Client: The target is V-type ATP synthase subunit F from an Acholeplasmataceae bacterium.
Target sequence: MQIEIACIGEREDIILFQGIGITTFVLKDRVDVNQKIDELATSGTKIILVSDIFNEAIAETLERYETKPYPIILSLPLSGVQSEKGLEKIRKDVERAIGINIF
Starting binder, a nanobody numbered straight along the chain shown: QVKLQQSGGGLVQPGGSLRLSCAASESISSKSVLGWYRQAPGNQRELVATIGLLGKINYADSVKGRFTISRDNAKNTVYLQMNNLEPGDTAVYYCNLDATLLGPGGADYWGQGTQVTVSS

The two are predicted to dock like this:
Amino acid sequence: MQIEIACIGEREDIILFQGIGITTFVLKDRVDVNQKIDELATSGTKIILVSDIFNEAIAETLERYETKPYPIILSLPLSGVQSEKGLEKIRKDVERAIGINIF
Amino acid sequence: QVKLQQSGGGLVQPGGSLRLSCAASESISSKSVLGWYRQAPGNQRELVATIGLLGKINYADSVKGRFTISRDNAKNTVYLQMNNLEPGDTAVYYCNLDATLLGPGGADYWGQGTQVTVSS
């Protein structure tokens, strides 16, 4: 199964993104996150959403993909979210940005 | 700092056509979401059309089949072709360039607005 859009985050509740066709990976170790990004890129994933808690940890990995059309790797602002309602708002923002069911 | 300059609006009879243009002051990132919104007096601003990050285009049900969003990267311009206009399409139309998911400092830019009036 080809993964077109993936989300990597530290929070187990990111599973709500599966409802809009996004494959989720709950990872807490910076080495695991970088390895998953490389695996997804090699398998042809188009968009990788990554929790902003990992921004410093993935800097070198991002440089490897900077000049390539894919994957598009985006920071997801999960670190400040304290509620399910706040997470739902982020999910809707992602839907809009990707162009998934925005009406 | 991106500036969005709109043009192409005006007064048109029902069934007529207009093409709205939105020129960016600098190159538009391929990682930006592009959109057209509209707002009639007394109403909330509503989404009309978007081009998402993967190039997927979406339209509001009320404009499907009549409106077409497109972009010309060489001219840094986004277009909205509006055909078979109805009085209900009367509104101020705004173009939008959304880069907020590109990371810190990503910004949400709006054009100045273009009046479209459909009246017999």
């Amino acid at each position: 199964m080809q993964i077109e859009i993936a989300c990597i985050g530290e929070r187990e509740d990111i599973i709500l993104f599966q409802g809009i066709g996004i494959t989720t990976f709950v990872l807490k170790d910076r080495v695991d996150v970088n390895q998953k990004i490389d695996e997804l890129a090699t398998s042809g994933t188009k968009i990788i959403l990554v929790s902003d808690i990992f921004n410093e940890a993935i800097a070198e990995t991002l440089e490897r993909y900077e000049t390539k059309p894919y994957p598009i790797i985006l920071s997801l602002p999960l670190s400040g979210v304290q509620s399910e309602k706040g997470l739902e708002k982020i999910r809707k923002d992602v839907e809009r940005a990707i162009g998934i069911n925005i009406f | 700092q991106v500036k969005l300059q709109q043009s192409g609006g005006g007064l048109v009879q029902p069934g007529g056509s207009l093409r709205l243009s939105c020129a960016a002051s600098e190159s538009i990132s391929s990682k930006s979401v592009l959109g057209w919104y509209r707002q009639a007096p007394g109403n909330q601003r509503e989404l009309v059309a978007t081009i998402g990050l993967l190039g997927k285009i979406n339209y509001a049900d009320s404009v499907k089949g009549r409106f077409t969003i497109s972009r010309d990267n060489a001219k840094n311009t986004v277009y909205l072709q509006m055909n078979n206009l109805e009085p209900g399409d009367t509104a101020v139309y705004y173009c939008n360039l959304d880069a907020t998911l590109l990371g810190p400092g990503g910004a949400d830019y709006w054009g100045q607005g273009t009046q479209v009036t459909v009246s017999s």
Everything here, structures and outcomes alike, is computed by a model that scores the interface; nothing is measured in a laboratory.

Client: Take asparagine 58 to aspartate, in the second binding loop. What happens?

Consultant: Predicted affinity falls, so the start remains the best design so far. Asn58 uses its side chain to hydrogen-bond the backbone of the target's Gly99, and it packs against the target's Ile102 and Phe103. The mutant has no reliable modelled pose, so its own contacts can't be read. A likely reason is the new negative charge beside two hydrophobic target residues.

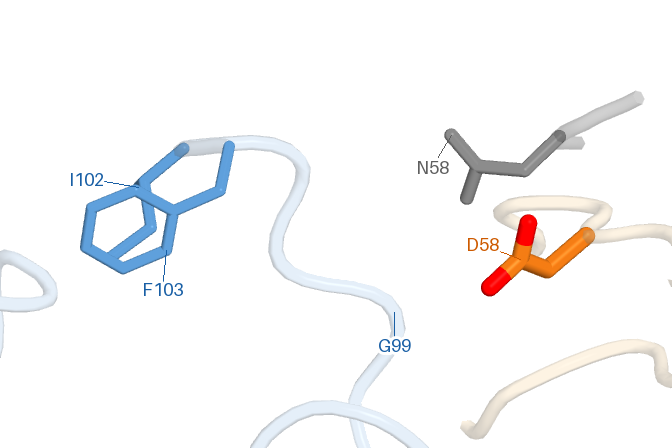
Binder asparagine 58 (gray) replaced by aspartate (orange), with the target's Gly99, Ile102 and Phe103 in blue. The close-ups each come from a single predicted structure, whose polar contacts are dashed; the description keeps to bonds found in a majority of the models.

Client: Next, three replacements together: tyrosine 59 to phenylalanine in the second loop, and aspartate 98 to valine and leucine 102 to arginine in the third.

Consultant: This mutant is less likely to bind, by the model, and the start is kept. Before the change, Tyr59 only grazes the target's Phe103, Asp98 forms a salt bridge with the target's Arg96, and Leu102 packs on the target's Leu74. Valine has no charge to offer Arg96, which may contribute, but the three replacements can't be separated and the new pose is uncertain.

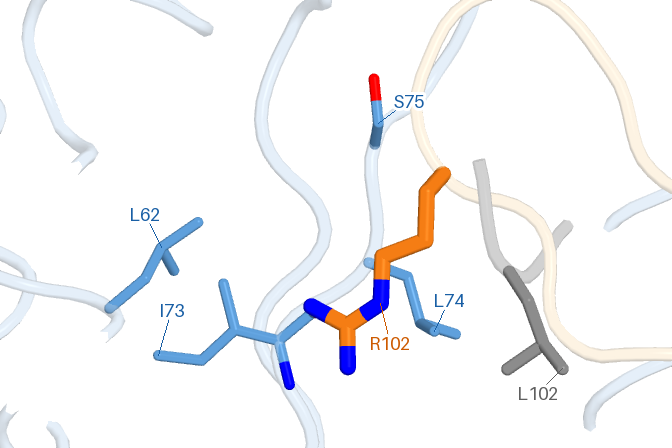
Binder leucine 102 replaced by arginine, laid onto the earlier design's pose, near the target's Leu62, Ile73, Leu74 and Ser75.

Client: What does leucine 53 to methionine do, in the second loop?

Consultant: Predicted affinity falls again, and the start stays in place. Leu53 packs on the target's Ala97 and shares a backbone-to-backbone hydrogen bond with it. Methionine is also hydrophobic and similar in size, so the known contacts don't explain the loss, and the mutant's pose is too unsure to help.

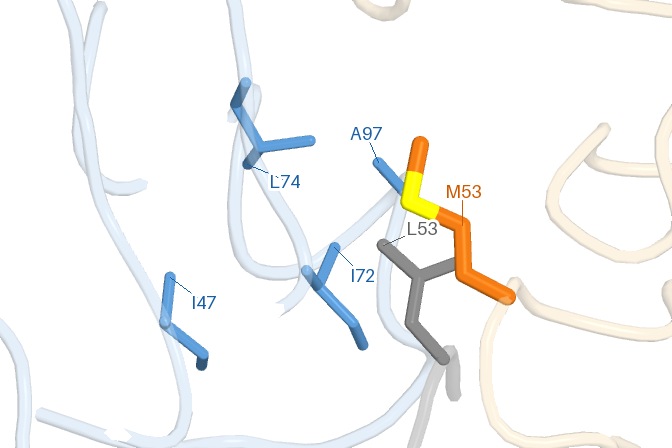
Binder leucine 53 replaced by methionine, near the target's Ile47, Ile72, Leu74 and Ala97.

Client: And glycine 52 to glutamine, tyrosine 59 to leucine and aspartate 98 to leucine, all at once?

Consultant: By the model, this one is far less likely to bind; the start is still the best design so far. Gly52 lies lightly against the target's Ala97 and Ile98, Tyr59 grazes Phe103, and Asp98 holds its salt bridge with Arg96. Glutamine is much bulkier than glycine, and leucine can't pair with Arg96. Either could matter, but nothing here isolates one, and the pose isn't dependable.

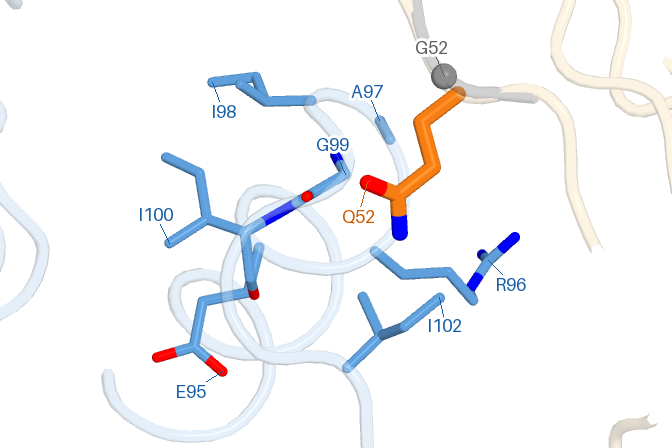
Binder glycine 52 replaced by glutamine, laid onto the earlier design's pose, near the target's Glu95, Arg96, Ala97, Ile98, Gly99, Ile100 and Ile102.

Client: Try aspartate 98 to glutamate alone.

Consultant: Predicted affinity is essentially unchanged, and the start is retained. Glu98 keeps the salt bridge with the target's Arg96. That fits the idea that the negative charge matters here more than the exact length of the side chain.

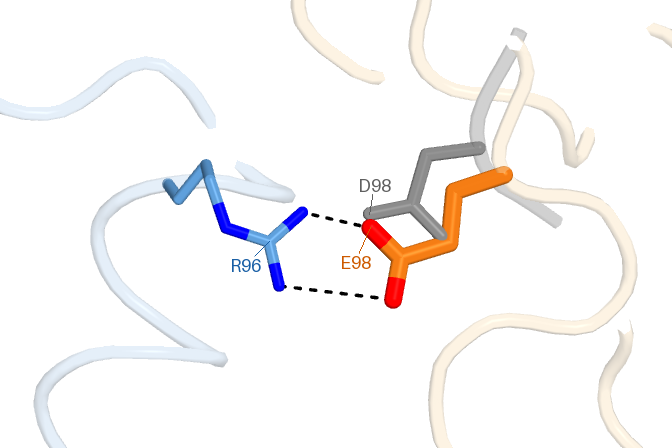
Binder aspartate 98 replaced by glutamate, facing the target's Arg96.

Client: Now lysine 56 to arginine, in the second loop.

Consultant: Predicted affinity rises, and this mutant becomes the best design so far. Lys56 hardly meets the target's Gly99, whereas the side chain of Arg56 hydrogen-bonds that residue's backbone and packs on it. Leu53 also gains packing on the target's Ile72. Arginine keeps the positive charge and is larger, which probably helps it engage Gly99.

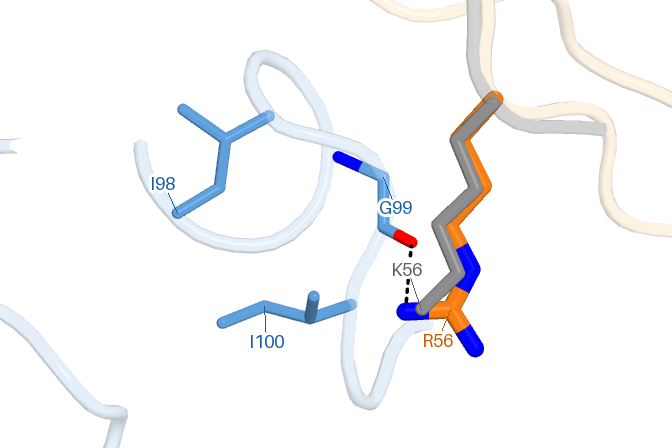
Binder lysine 56 replaced by arginine, near the target's Ile98, Gly99 and Ile100.

Client: On that design, combine valine 33 to leucine in the first loop, leucine 54 to tryptophan in the second and leucine 101 to threonine in the third.

Consultant: Predicted affinity drops sharply, so the arginine 56 design is kept. Val33 packs on the target's Ala97 and Leu54 on its Ile47. Leu101 packs on the target's Leu74, Asp93 and Val94, with a backbone-to-backbone hydrogen bond to Ser75. Threonine is more polar than leucine, a plausible handicap, but the blame can't be divided among three replacements without a reliable pose.

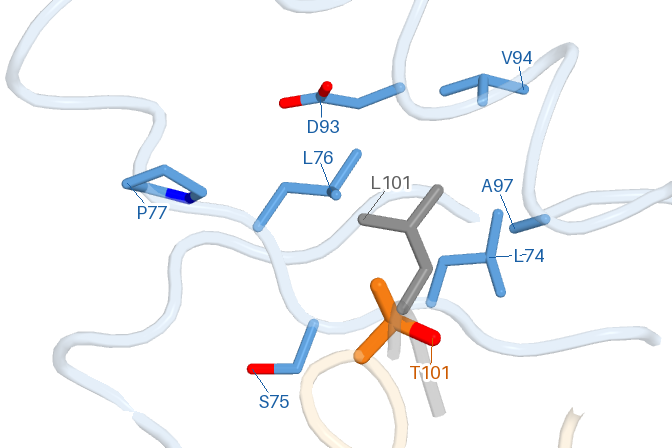
Binder leucine 101 replaced by threonine, near the target's Leu74, Ser75, Leu76, Pro77, Asp93, Val94 and Ala97.

Client: Back to leucine 53, this time to isoleucine.

Consultant: The mutant is less likely to bind, by the model, and isn't carried forward. Leu53 now packs on the target's Ile47, Ile72, Leu74 and Ala97. Ile53 keeps the backbone bond to Ala97 but packs only on Ile47. The two side chains are equally hydrophobic in kind, so the difference probably lies in shape.

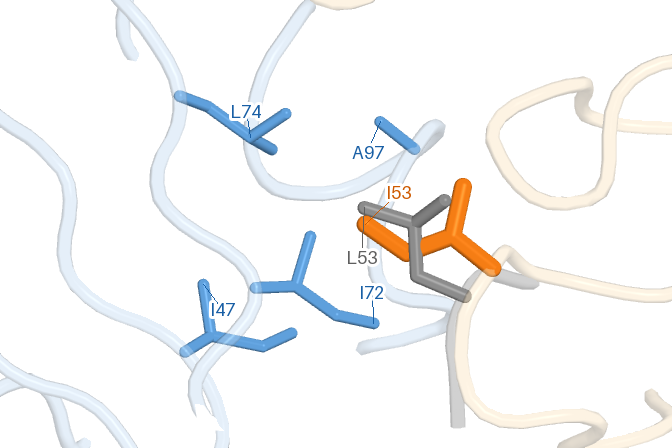
Binder leucine 53 replaced by isoleucine, near the target's Ile47, Ile72, Leu74 and Ala97.

Client: And its neighbor, leucine 54 to proline?

Consultant: A large fall in predicted affinity, leaving the arginine 56 design in front. Leu54 packs on the target's Ile47, a contact too modest to account for such a loss. Proline's rigid ring may disturb the loop, though the model offers no firm pose to check.

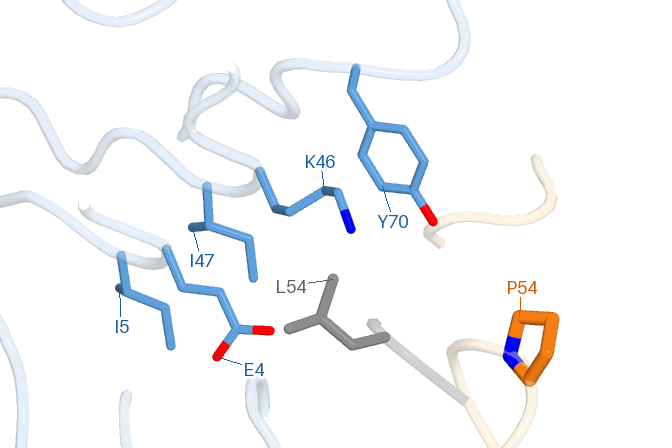
Binder leucine 54 replaced by proline, laid onto the earlier design's pose, near the target's Glu4, Ile5, Lys46, Ile47 and Tyr70.

Client: What about leucine 101 to histidine, by itself?

Consultant: It is far less likely to bind, by the model, and is dropped. Leu101 is the residue packed on the target's Leu74, Asp93 and Val94 and backbone-bonded to Ser75. Histidine is more polar, which probably suits the hydrophobic part of that patch poorly. Its modelled pose is not secure.

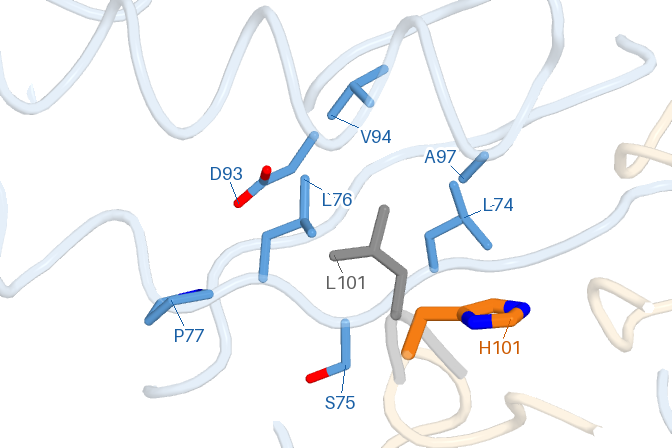
Binder leucine 101 replaced by histidine, near the target's Leu74, Ser75, Leu76, Pro77, Asp93, Val94 and Ala97.

Client: Leucine 101 to tyrosine, then?

Consultant: Predicted affinity falls here too, though less steeply than with histidine, and the best design so far doesn't change. Tyr101 packs on the target's Ala97 but gives up Leu74, Asp93, Val94 and the backbone bond to Ser75. Leu54 gains the target's Ile5, while Leu53 loses Ile72 and Leu74. Tyrosine's bulk probably doesn't fit where leucine does.

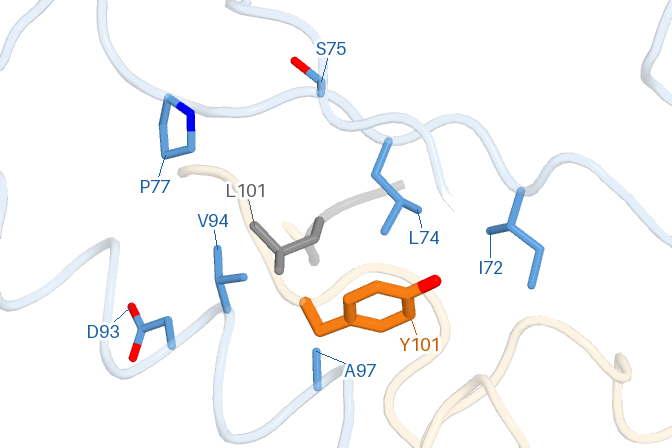
Binder leucine 101 replaced by tyrosine, near the target's Ile72, Leu74, Ser75, Pro77, Asp93, Val94 and Ala97.

Client: Now tyrosine 59 to tryptophan, leucine 101 to valine and leucine 102 to glutamate together.

Consultant: Predicted affinity falls heavily, and the arginine 56 design stands. Tyr59 has only its light touch on the target's Phe103, Leu101 has the contacts already described, and Leu102 packs on Leu74. Glutamate puts a charge where a hydrophobic side chain sat, a possible cost, but the replacements are entangled and the pose is doubtful.

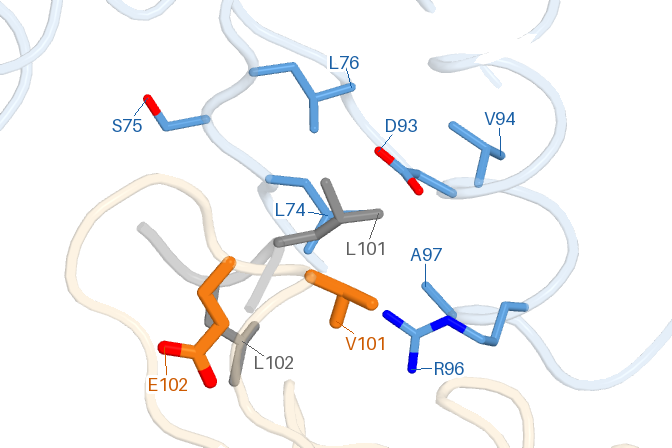
Binder leucine 101 replaced by valine and leucine 102 by glutamate, near the target's Leu74, Ser75, Leu76, Asp93, Val94, Arg96 and Ala97.

Client: Asparagine 96 to leucine, at the start of the third loop?

Consultant: This mutant is less likely to bind, by the model, so it goes no further. Neither Asn96 nor Leu96 makes a lasting contact with the target, so the contacts leave the fall unexplained.

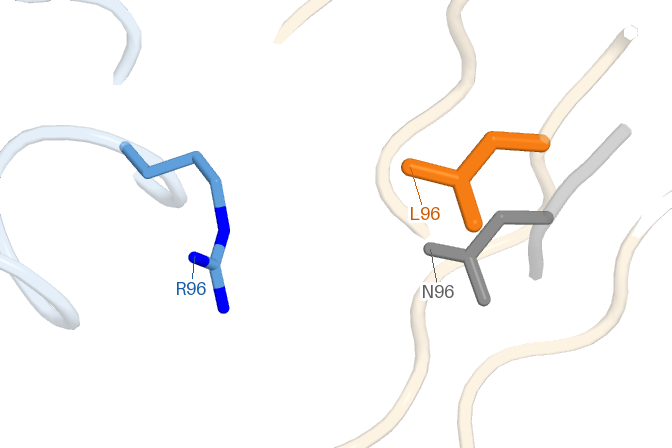
Binder asparagine 96 replaced by leucine, with the target's Arg96 drawn.

Client: Three more at once: asparagine 58 to serine, threonine 100 to proline and glycine 106 to proline, the last two in the third loop.

Consultant: Predicted affinity rises, and this mutant becomes the best design so far. Ser58 keeps the packing on the target's Ile102 and Phe103 but loses the bond to Gly99. Pro100 packs on the target's Asp93 and Ala97, where Thr100 had no steady contact; position 106 has none either way. Lys31 gains a side-chain bond to the backbone of Ile73 and packing on Leu74, and Leu54 reaches Ile5. Against that, Leu53 loses Ile72 and Leu74, and Leu101 loses its backbone bond to Ser75. The gain belongs to the set, not to any one replacement.

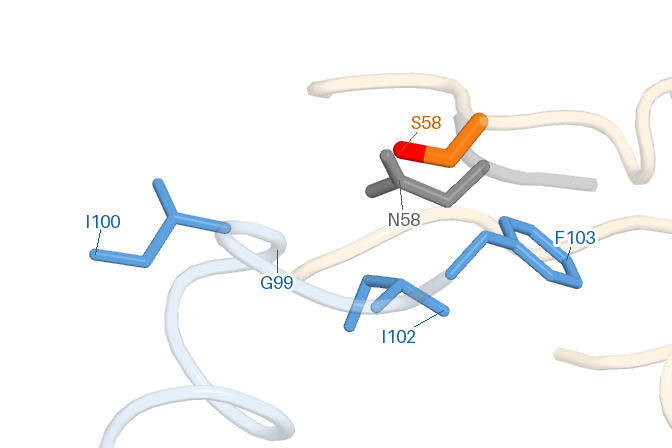
Binder asparagine 58 replaced by serine, near the target's Gly99, Ile100, Ile102 and Phe103.

Client: On this new design, aspartate 98 to tryptophan.

Consultant: By the model, it is far less likely to bind, and it is set aside. Trp98 packs on the target's Leu74, Asp93, Arg96 and Ala97, but the salt bridge with Arg96 is gone. The whole pose shifts: Lys31 trades Ile73 and Leu74 for Glu66, Lys68 and Pro69, and Thr50 loses Ile102. Extra aromatic packing apparently doesn't repay the lost charge pairing.

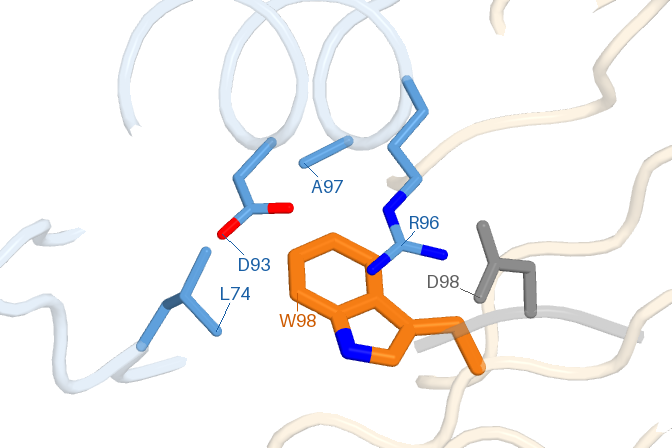
Binder aspartate 98 replaced by tryptophan, near the target's Leu74, Asp93, Arg96 and Ala97.

Client: Serine 30 to lysine, in the first loop?

Consultant: Predicted affinity rises, and this mutant takes over as the best design so far. Ser30 merely brushes the target's Ile72. The side chain of Lys30 hydrogen-bonds the backbone of the target's Tyr65, Glu66, Lys68 and Pro71, and packs on Pro69 and Ile72. Leu53 regains Ile72 as well. Lysine's length and charge probably let it reach groups that serine cannot.

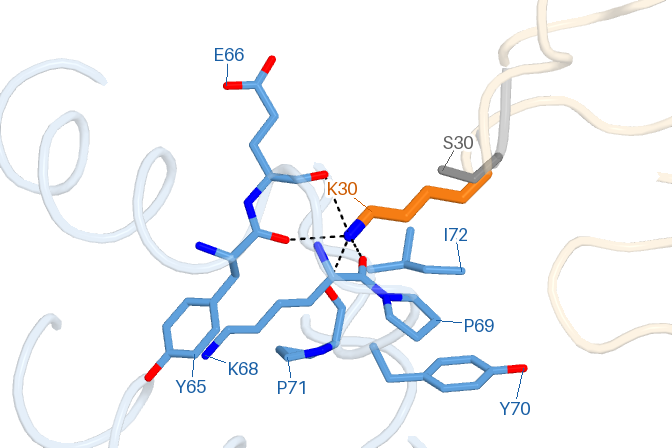
Binder serine 30 replaced by lysine, near the target's Tyr65, Glu66, Lys68, Pro69, Tyr70, Pro71 and Ile72.

Client: With lysine 30 in place, combine serine 29 to valine, glycine 52 to alanine and aspartate 98 to tryptophan.

Consultant: Predicted affinity falls a long way, and the lysine 30 design is kept. Position 29 has no steady contact before or after. Ala52 packs on the target's Ile98, where Gly52 lightly touched Arg96, Ala97 and Gly99. Trp98 packs on Asp93, Arg96 and Ala97 without the salt bridge, and Lys30 loses its bonds to Tyr65 and Pro71 and its packing on Ile72. The lost charge pairing is a suspect, but this mutant alone can't settle it.

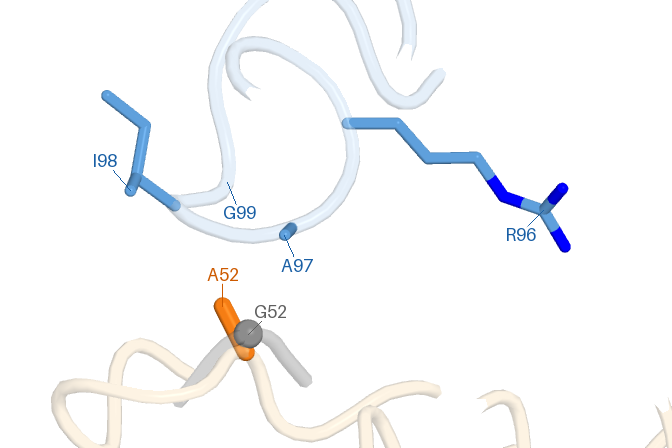
Binder glycine 52 replaced by alanine, near the target's Arg96, Ala97, Ile98 and Gly99.

Client: So test aspartate 98 to tryptophan alone on the lysine 30 design.

Consultant: It is again far less likely to bind, by the model, and the lysine 30 design remains. Trp98 packs on the target's Leu74, Asp93, Arg96 and Ala97, yet the salt bridge is lost and the pose shifts. Lys30 gives up Tyr65, Glu66 and Lys68, while Lys31 picks up Glu66, Lys68 and Ile72. This replacement is enough on its own for a large predicted loss, probably because tryptophan carries no charge for Arg96.

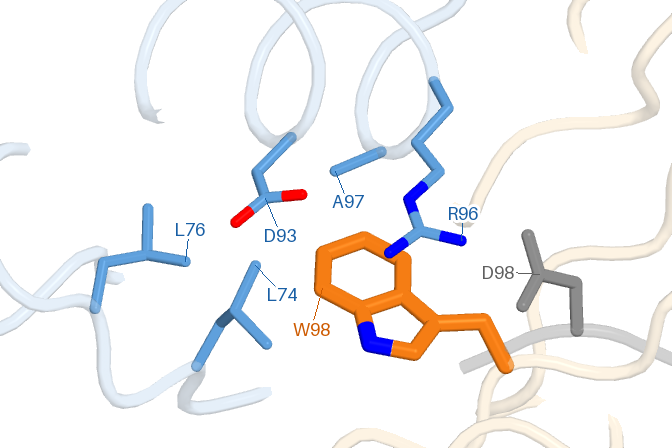
Binder aspartate 98 replaced by tryptophan in the lysine 30 design, near the target's Leu74, Leu76, Asp93, Arg96 and Ala97.

Client: Which design ends up best overall?

Consultant: The lysine 30 design, which also carries arginine 56, serine 58, proline 100 and proline 106. Its predicted affinity is far above the start's, and its modelled interface is confident.
Final binder sequence: QVKLQQSGGGLVQPGGSLRLSCAASESISKKSVLGWYRQAPGNQRELVATIGLLGRISYADSVKGRFTISRDNAKNTVYLQMNNLEPGDTAVYYCNLDAPLLGPGPADYWGQGTQVTVSS

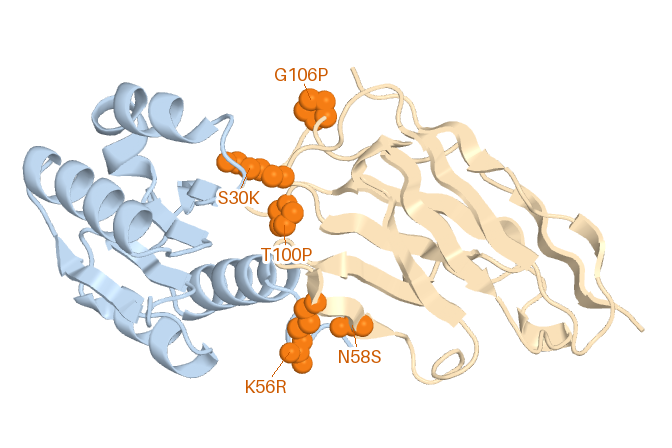
The whole final complex, with the target in pale blue, the binder in pale orange and the side chains that differ from the start as orange spheres.

Client: What does this target want from a binder?

Consultant: The predictions favor a long, positively charged side chain at position 30, reaching the backbone between the target's Tyr65 and Pro71, and arginine at 56, holding Gly99. They favor a negative charge at 98 to pair with Arg96: aspartate and glutamate score alike, while tryptophan fails badly both times it is tried alone. Leucine is best at 53, 54 and 101, against the target's hydrophobic surface; every single replacement tried there lowers predicted affinity, including close relatives at 53. At 58, a small, neutral, polar residue beside Ile102 and Phe103 looks safer than a charged one, though serine arrives only alongside the two prolines, so its own share is unknown, as is theirs. Changes at 52, 59 and 102 appear only in losing combinations, which counsels caution rather than a rule. Above all, avoid trading the charge at 98 for extra packing, or putting polar or bulky groups in leucine 101's place.